Q: The target is an autophagy-related protein: MAKSYFKQEHEFEKRRAEAARIRDKYPERIPVIVEKAERSDIPNIDKKKYLVPADLTVGQFVYVIRKRIKLSAEKAIFIFVDNVLPPTGAIMSAIYDEKKDADGFLYVTYSGENTFGYQISPQL

The starting antibody Fv, numbered sequentially along each chain, is: VH: QVQLVQSGAEVKKPGSSVKVSCKASGGTISPAYISWVRQAPGQGLEYLGYIIALYGLKNYNEKFKGRVTITADKSTSTAYMELSSLRSEDTAVYYCARHVPATPESPIDEYVWGQGTMVTVSS VL: DVVMTQSPLSLPVTLGQPASISCRSSQSFVEWDGDTEINWFQQRPGQSPRRLIYKISNRASGVPDRFSGSGSGTDFTLKISRVEAEDVGVYYCMQEQYFKATFGQGTKLEIK

Predicted structure:
């Protein structure tokens, strides 16, 4: 299983309280944590917590991450939820409803590698 | 210097469709952000939608959802906007605009507009 | 969605004097990706628009330093420190925070 630095830095009850506060105050937003895949050479992101508009597509969110890490246009980026590559047309709120963590955050990993349906394993 | 050259003026009947082209010269439309904006006579600017051809991303203003289609042809560096079921209130100048966000290789954020295409809808 | 409201809609200014244009959004821009996508455009008579300011306060390439942008929350401002004859035209603010752009109504700047 992939480890989350956000989970290591913050206690479960604090994370859960924060996600609940966000959802209560901003019901049209979903709380998302974005972290780099451990073995990827892609640039690090300087912001990990996002209050994502509920109707944003995965593809739109990937584009935001590209801009945030200042990735050159010719370089690929992919995002993963539970080590699965979601379709670019999928709506972020639908993914949130299905895949959110017990703490109420959706955890997203980004990488420069796409394994076409295989989950990324830390042993690879 | 990137220039955007749009197709010529059109006169259309209500209920028909129009397709406006926007060709980039001196650059490419990929990975550029190509937006479409219209301006009715004496009125302000109204956003229609965008495409980023390299990433297959599109979005449309909900006011026009179902009537507007935005496409791109990377091989000709041309974007297209098609508006169907035309009404007299669709009479406007239609602009394309090209936005290239800054990158490490090109640290300048660029934004340029086409010359506009007048579309007149009259019975 | 987000409505952008400009004031004034008509702005007569004496040459060499400052000008200020206000733009208010119907919603606070709750920062979600680290940037606030507020732009200002100038449309001279008979011409296509051109961008002056992006991300609230950054001048676009080739824009004179007499133009500046500022703001936060729901309130944004374009300032011209000394108006020149070439500044005649209509000025638009635009937000693009959520991939859904909306424009203000425009402010017509004229030399009186």
């Amino acid at each position: 299983m992939a480890k989350s630095y956000f989970k290591q830095e913050h206690e479960f009850e604090k994370r859960r309280a924060e996600a609940a506060r966000i959802r209560d105050k901003y019901p049209e937003r979903i709380p998302v944590i974005v972290e780099k895949a451990e073995r990827s050479d892609i640039p690090n992101i300087d912001k990990k917590k996002y209050l994502v508009p509920a109707d944003l597509t995965v593809g739109q969110f990937v584009y935001v991450i590209r801009k945030r890490i200042k990735l050159s246009a010719e370089k690929a980026i992919f995002i993963f939820v539970d080590n699965v590559l979601p379709p670019t047309g999928a709506i972020m709120s639908a993914i949130y409803d299905e895949k959110k963590d017990a703490d109420g955050f959706l955890y997203v990993t980004y990488s420069g590698e796409n394994t076409f349906g295989y989950q990324i394993s830390p042993q690879l | 210097q990137v220039q955007l050259v749009q197709s010529g003026a059109e006169v259309k009947k209500p209920g028909s469709s129009v397709k406006v082209s926007c060709k980039a010269s001196g650059g490419t439309i990929s990975p550029a952000y190509i937006s479409w904006v219209r301006q009715a006579p004496g009125q302000g600017l109204e956003y229609l939608g965008y495409i980023i051809a390299l990433y297959g991303l599109k979005n449309y203003n909900e006011k026009f959802k179902g009537r507007v289609t935005i496409t791109a042809d990377k091989s000709t560096s041309t974007a297209y906007m098609e508006l169907s079921s035309l009404r007299s209130e669709d009479t406007a100048v239609y602009y394309c605009a090209r936005h290239v966000p800054a990158t490490p290789e090109s640290p300048i954020d660029e934004y340029v507009w086409g010359q506009g295409t007048m579309v007149t809808v009259s019975s | 969605d987000v409505v952008m409201t400009q004031s004034p809609l008509s702005l007569p200014v004496t040459l060499g004097q400052p000008a200020s244009i206000s733009c208010r959004s119907s919603q606070s821009f709750v920062e979600w990706d680290g940037d606030t996508e507020i732009n200002w455009f100038q449309q001279r008579p008979g011409q296509s628009p051109r961008r002056l300011i992006y991300k609230i306060s950054n001048r676009a390439s080739g824009v004179p330093d007499r133009f500046s942008g500022s703001g936060s929350g729901t309130d944004f401002t374009l300032k011209i420190s000394r108006v020149e004859a070439e500044d005649v035209g209509v000025y638009y603010c635009m937000q693009e925070q959520y991939f859904k752009a909306t424009f203000g109504q425009g402010t017509k700047l004229e030399i009186k």

A: All structures here, and all verdicts on binding, are computed rather than measured.

Q: What happens with heavy Tyr33 to Phe plus light Phe99 to Gln?

A: The pair is predicted to be very harmful. Heavy Tyr33 only grazes target Tyr63, whereas light Phe99 rests against target Leu56, Gln60, Tyr63 and Val64. A polar glutamine may suit that largely hydrophobic surface poorly, but the mutant has no reliable pose, and the two effects cannot be separated.

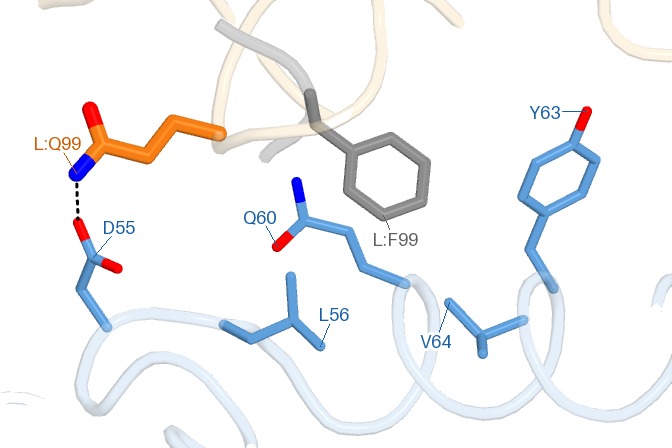
Light Phe99 to Gln, old side chain gray and new orange, with target residues including Leu56, Tyr63 and Val64 in blue. These views use one predicted model apiece and draw its polar contacts as dashes; a bond that most other predictions lack is treated as absent in the text.

Q: And heavy Leu57 to Arg with light Glu31 to Asp?

A: This mutant comes out far behind in the prediction. Heavy Leu57 lies against target Gly59 and Tyr63, while light Glu31 has no stable contact. A long, charged arginine could disrupt that packing, though the mutant cannot be placed on the target with confidence.

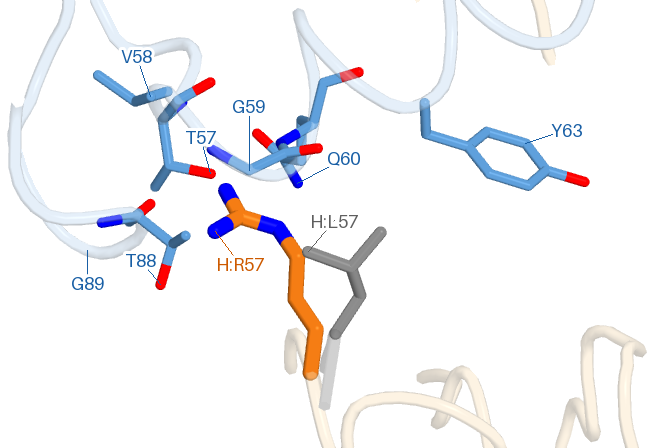
Heavy Leu57 to Arg, overlaid on the earlier pose, near target Gly59, Gln60 and Tyr63.

Q: What about heavy Pro104 to Lys?

A: It is predicted to be helpful and becomes the baseline, the design that further mutations build on. In CDR-H3, the proline leans on target Lys70. The lysine instead touches target Pro43 and forms a backbone-to-backbone hydrogen bond with Lys70, while heavy Pro101 gains contact with target Lys67. Proline lacks a backbone NH, so the benefit may come from the main chain more than the charge.

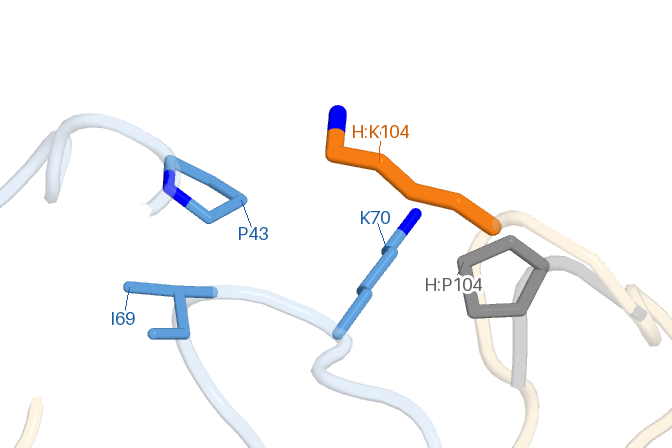
Heavy Pro104 to Lys beside target Pro43, Ile69 and Lys70.

Q: How does heavy Thr103 to Ile fare?

A: It comes out behind the baseline in the prediction. Threonine touches target Ser72, and isoleucine reaches Lys70 as well, so the contacts do not explain the loss. Possibly this polar target loop prefers a small, polar neighbor.

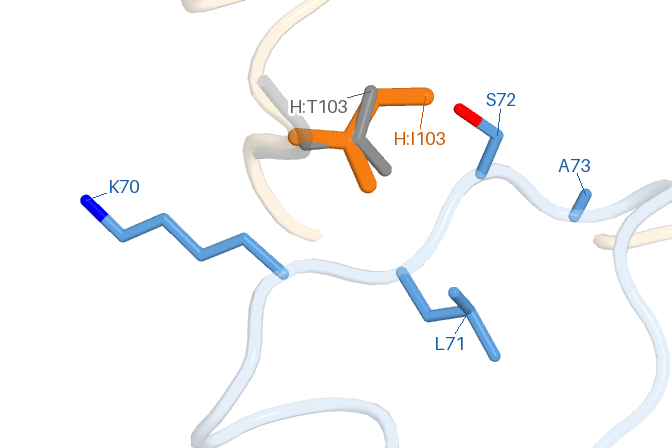
Heavy Thr103 to Ile along target Lys70, Leu71, Ser72 and Ala73.

Q: What of heavy Thr103 to Gln together with light Asp33 to Trp?

A: That combination is predicted to be strongly harmful. The glutamine merely skims the target loop around Ser72. In CDR-L1, light Asp33 touches target Tyr50 and Val64, and its backbone hydrogen-bonds to Arg68. Tryptophan covers target Tyr50, Leu51 and Val52 but loses that bond, and light Trp32 leaves target Phe61 and Val64. A second bulky ring may displace the loop, though either mutation could be responsible.

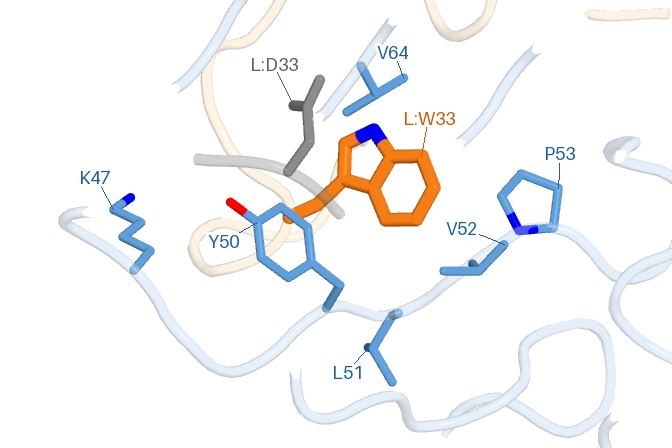
Light Asp33 to Trp near target Tyr50, Leu51, Val52 and Val64.

Q: And light Gly34 to Ser with light Lys100 to Arg?

A: This mutant comes out ahead in the prediction, and both mutations join the baseline. Arginine preserves the lysine's salt bridge to target Asp55. Glycine's backbone hydrogen-bonds to target Arg68, whereas serine only brushes Lys47 and Arg68. Elsewhere, light Trp32 trades target Val52, Pro53 and Leu56 for Glu18, heavy Leu57 reaches target Gln60, and heavy Glu105 gains a salt bridge to target Lys75. The benefit may lie in this wider rearrangement, and neither mutation can take sole credit.

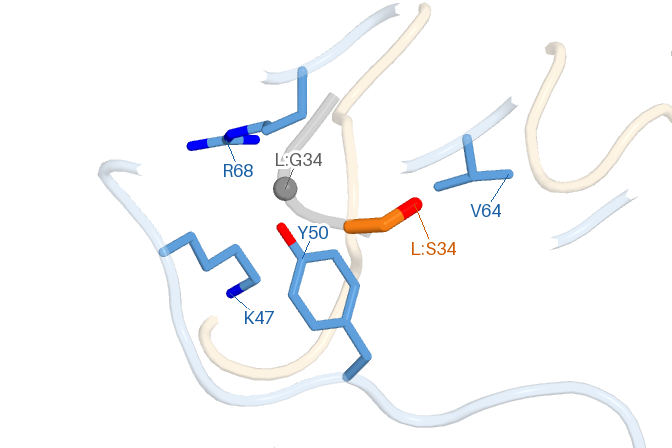
Light Gly34 to Ser with target Lys47, Tyr50, Val64 and Arg68.

Q: What do light Gln97 to Ser and light Phe99 to Leu do?

A: Together they are predicted to be helpful, and both are carried forward. In CDR-L3, the glutamine hardly reaches target Arg29, and serine has no consistent partner. Leucine keeps phenylalanine's contacts with target Gln60 and Tyr63, so a ring seems unnecessary there. Light Tyr98 gains target Tyr50, heavy Lys104 settles against target Lys70, and heavy Tyr55 hydrogen-bonds to the backbone of target Ala73. The smaller side chains may let the surrounding loops fit more closely.

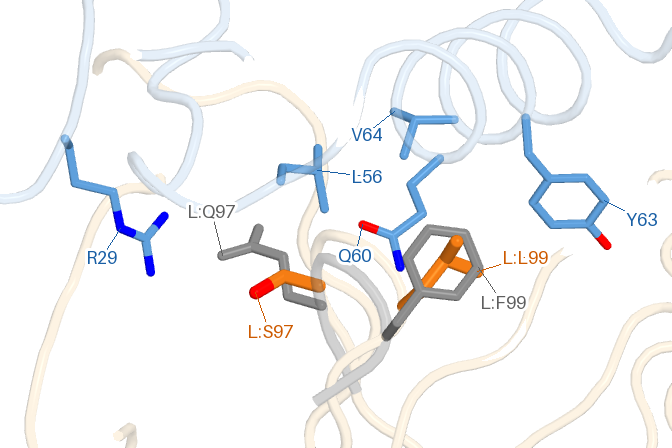
Light Gln97 to Ser and Phe99 to Leu near target Arg29, Gln60 and Tyr63.

Q: How about heavy Pro31 to Trp with light Tyr98 to Ser?

A: The prediction puts this mutant behind. Tryptophan makes fuller contact with target Ala73 than proline does, but heavy Lys104 loses its packing against target Lys70. In the baseline, light Tyr98 nestles among target Tyr50, Leu51, Val52, Pro53, Leu56, Phe61 and Val64, and hydrogen-bonds to the Leu51 backbone. Serine retains only Pro53 and Leu56, so an underfilled hydrophobic pocket is a plausible cause.

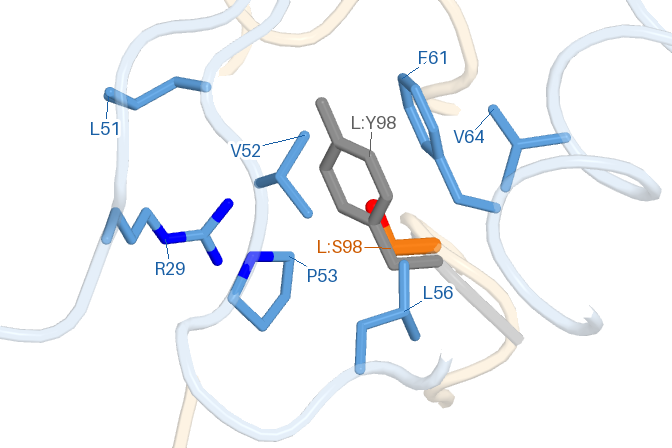
Light Tyr98 to Ser among target Leu51, Pro53, Leu56, Phe61 and Val64.

Q: What follows from heavy Tyr55 to Trp plus light Leu99 to Tyr?

A: They are predicted to be very harmful. In CDR-H2, tryptophan stays on target Tyr63 and Arg66 and adds Pro122 and Gln123, but forfeits the hydrogen bonds to Arg66 and Ala73. Light Tyr99 keeps target Tyr63 and exchanges Gln60 for Val64 and Lys67. Heavy Tyr50 loses its hydrogen bond to target Gln60, and heavy Leu57 leaves target Gln60 and Tyr63. The added bulk may spoil the fit around this target helix.

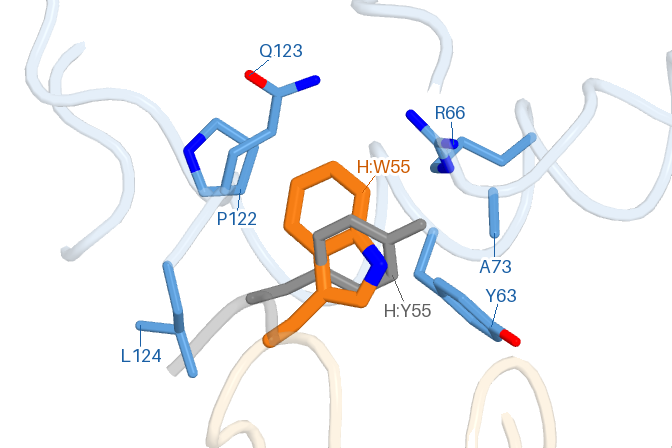
Heavy Tyr55 to Trp with target Tyr63, Arg66, Ala73, Pro122 and Gln123.

Q: And heavy Glu105 to Ser?

A: It is predicted to be harmless, with no real gain, so the baseline stands. Serine keeps the hydrogen bond to target Ser72 but drops the salt bridge to Lys75, which suggests that this charge pair is dispensable.

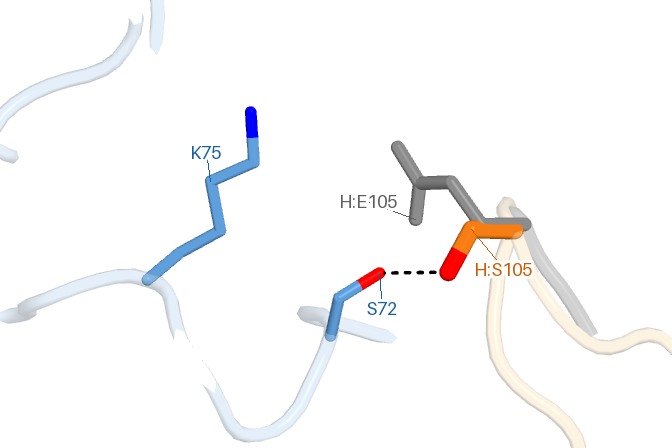
Heavy Glu105 to Ser beside target Ser72 and Lys75.

Q: What about heavy Lys104 to Glu with light Glu37 to Asp?

A: The mutant comes out about level in the prediction and is not adopted. Heavy Glu104 loses the packing against target Pro43 and Lys70 but keeps the backbone bond to Lys70, consistent with the main chain mattering most. The shorter light Asp37 gives up the salt bridge to target Lys67, with no evident net cost for the pair.

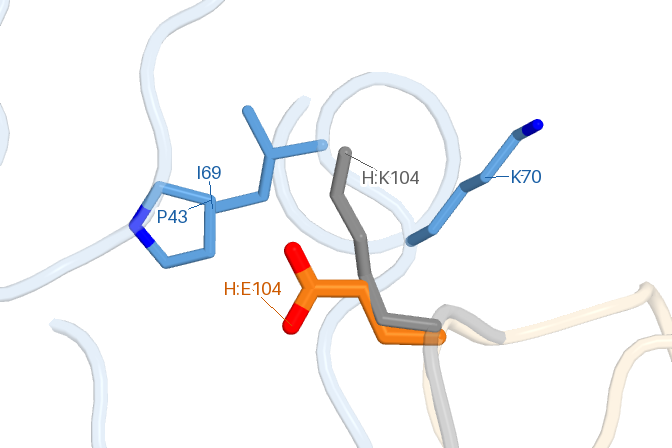
Heavy Lys104 to Glu near target Pro43, Ile69 and Lys70.

Q: How do heavy Ile52 to Tyr and light Ser28 to Trp fare?

A: They are predicted to be harmful. Tyrosine sits against target Tyr63, as isoleucine does. Light Ser28 grazes target Tyr26, and the tryptophan's backbone hydrogen-bonds to it. Heavy Lys104 loses its packing against target Lys70, but so it does in harmless mutants, and the contacts offer no clear explanation.

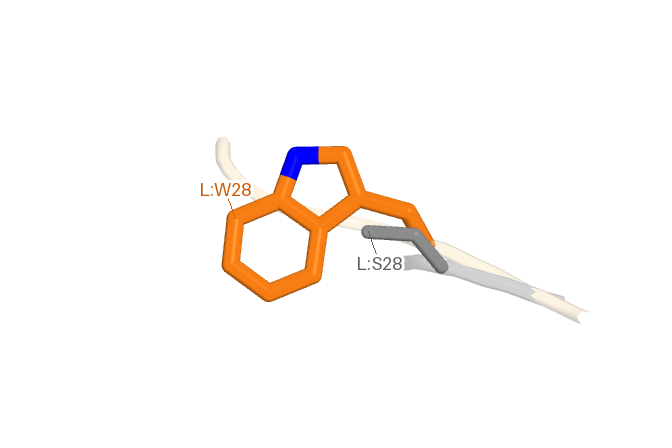
Light Ser28 to Trp, with no target residue close enough to be drawn.

Q: And heavy Lys104 to Asp with light Tyr98 to Val?

A: This pair falls far behind in the prediction. Aspartate loses the lysine's packing, but keeps the backbone bond to target Lys70 and adds a hydrogen bond to Ser72. Valine reaches only target Pro53 and Val64 and lacks tyrosine's bond to Leu51. Poor pocket filling is the likelier cause, though heavy Glu105 also moves near the like-charged target Glu74.

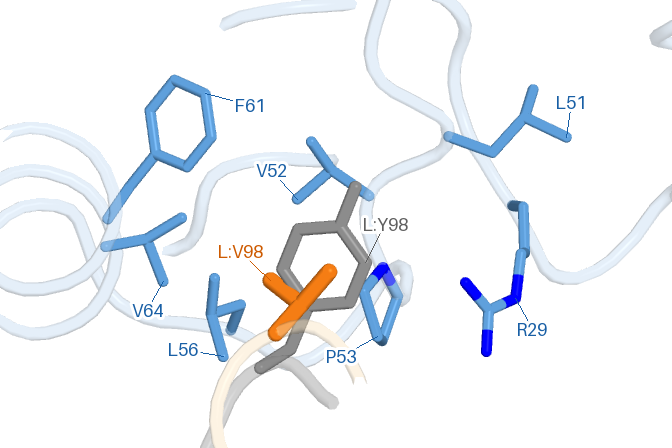
Light Tyr98 to Val among target Leu51, Val52, Pro53, Phe61 and Val64.

Q: What does light Tyr98 to Leu do alone?

A: It is predicted to be harmful. Leucine keeps target Pro53, Phe61 and Val64, but loses Tyr50, Leu51, Val52 and Leu56, along with the hydrogen bond. This mutant isolates the position and suggests that hydrophobicity is not enough: the pocket seems to reward tyrosine's reach and hydroxyl group.

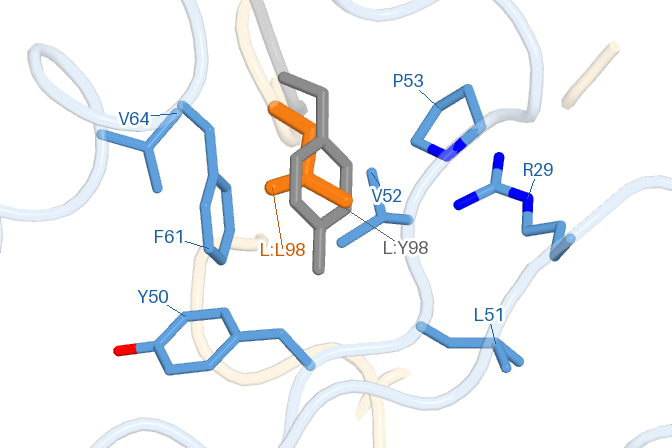
Light Tyr98 to Leu with target Tyr50, Leu51, Pro53, Phe61 and Val64.

Q: And light Phe29 to Met?

A: The swap is predicted to be harmless, and the baseline is unchanged. Neither side chain makes lasting contact with the target, which probably explains the tolerance.

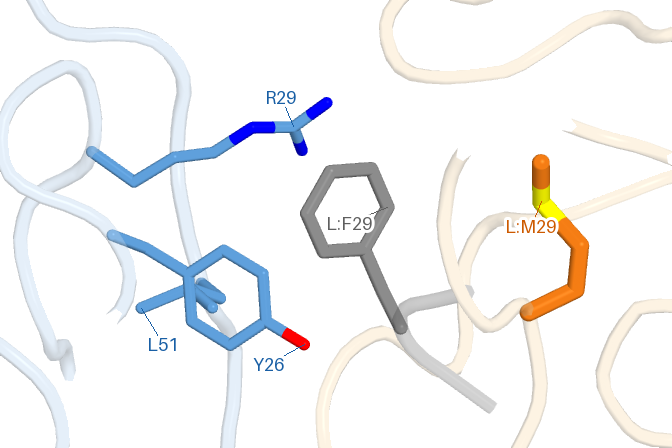
Light Phe29 to Met with target Tyr26, Arg29 and Leu51.

Q: What happens with heavy Lys104 to Glu plus light Ser34 to Gly?

A: The prediction is roughly a tie, so neither is kept. Glutamate again retains only the backbone bond to target Lys70. In the current baseline, light Ser34 touches target Lys47 and Tyr50 and hydrogen-bonds to Arg68 and the Lys49 backbone. Glycine keeps just the Arg68 bond, while light Gln27 gains one to target Arg29. The serine's extra contacts appear either minor or offset.

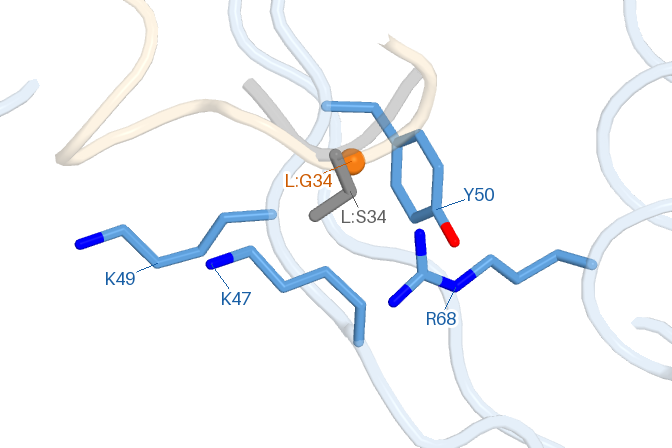
Light Ser34 to Gly beside target Lys47, Lys49, Tyr50 and Arg68.

Q: How about heavy Lys58 to Ser with light Tyr98 to Val?

A: This mutant is predicted to be strongly harmful. The lysine only skims target Gln60, whereas the serine's backbone hydrogen-bonds to it. Valine touches target Val52, Pro53, Phe61 and Val64, but misses Tyr50, Leu51 and Leu56, and heavy Leu57 comes off target Tyr63. Valine is not tested alone, but every mutant that replaces light Tyr98 falls behind.

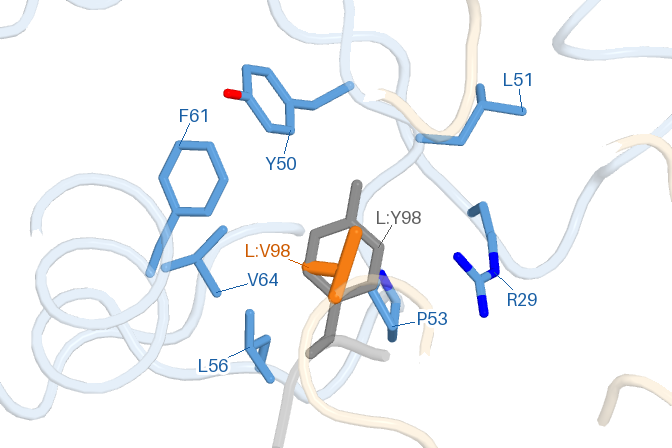
Light Tyr98 to Val near target Tyr50, Leu51, Pro53, Leu56 and Phe61.

Q: Which design is best overall?

A: The one combining heavy Pro104 to Lys with light Gly34 to Ser, Gln97 to Ser, Phe99 to Leu and Lys100 to Arg. It comes out far ahead of the start in the prediction, with a confidently modelled interface.

Its sequence is: VH: QVQLVQSGAEVKKPGSSVKVSCKASGGTISPAYISWVRQAPGQGLEYLGYIIALYGLKNYNEKFKGRVTITADKSTSTAYMELSSLRSEDTAVYYCARHVPATKESPIDEYVWGQGTMVTVSS VL: DVVMTQSPLSLPVTLGQPASISCRSSQSFVEWDSDTEINWFQQRPGQSPRRLIYKISNRASGVPDRFSGSGSGTDFTLKISRVEAEDVGVYYCMQESYLRATFGQGTKLEIK

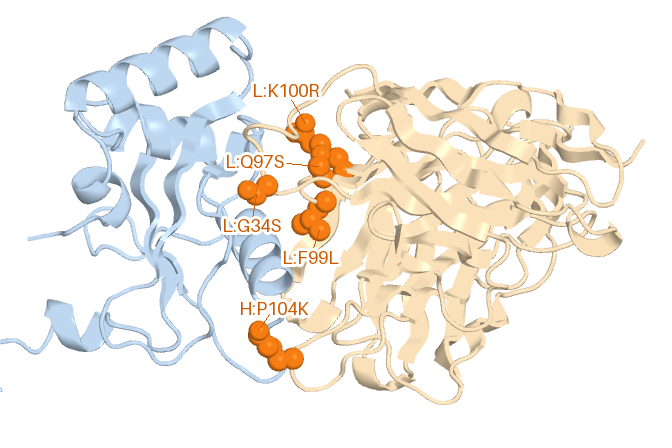
The final complex, target pale blue and binder pale orange, with side chains that differ from the start as orange spheres.

Q: What does this target want from a binder?

A: The predictions favor tyrosine at light 98, filling the hydrophobic pocket between the target's strand and helix and bonding to the backbone of target Leu51. Light Trp32 covers a second patch around target Ile22, Pro31 and Phe105, though no mutant replaces it. The target helix carrying Gln60, Tyr63 and Arg66 is met by nonpolar heavy Ile52, heavy Leu57 and light Leu99, with hydrogen bonds from heavy Tyr50 and Tyr55.

They also favor a backbone at heavy 104 that can bond to target Lys70, apparently with either side-chain charge, a small threonine at heavy 103, and a positive residue at light 100 facing target Asp55. The salt bridges to target Lys67 and Lys75 look optional. What they disfavor is proline at heavy 104, a smaller residue at light 98 and, less certainly because those mutations come in pairs, bulkier residues at light 33 or bulkier or more polar ones against target Tyr63.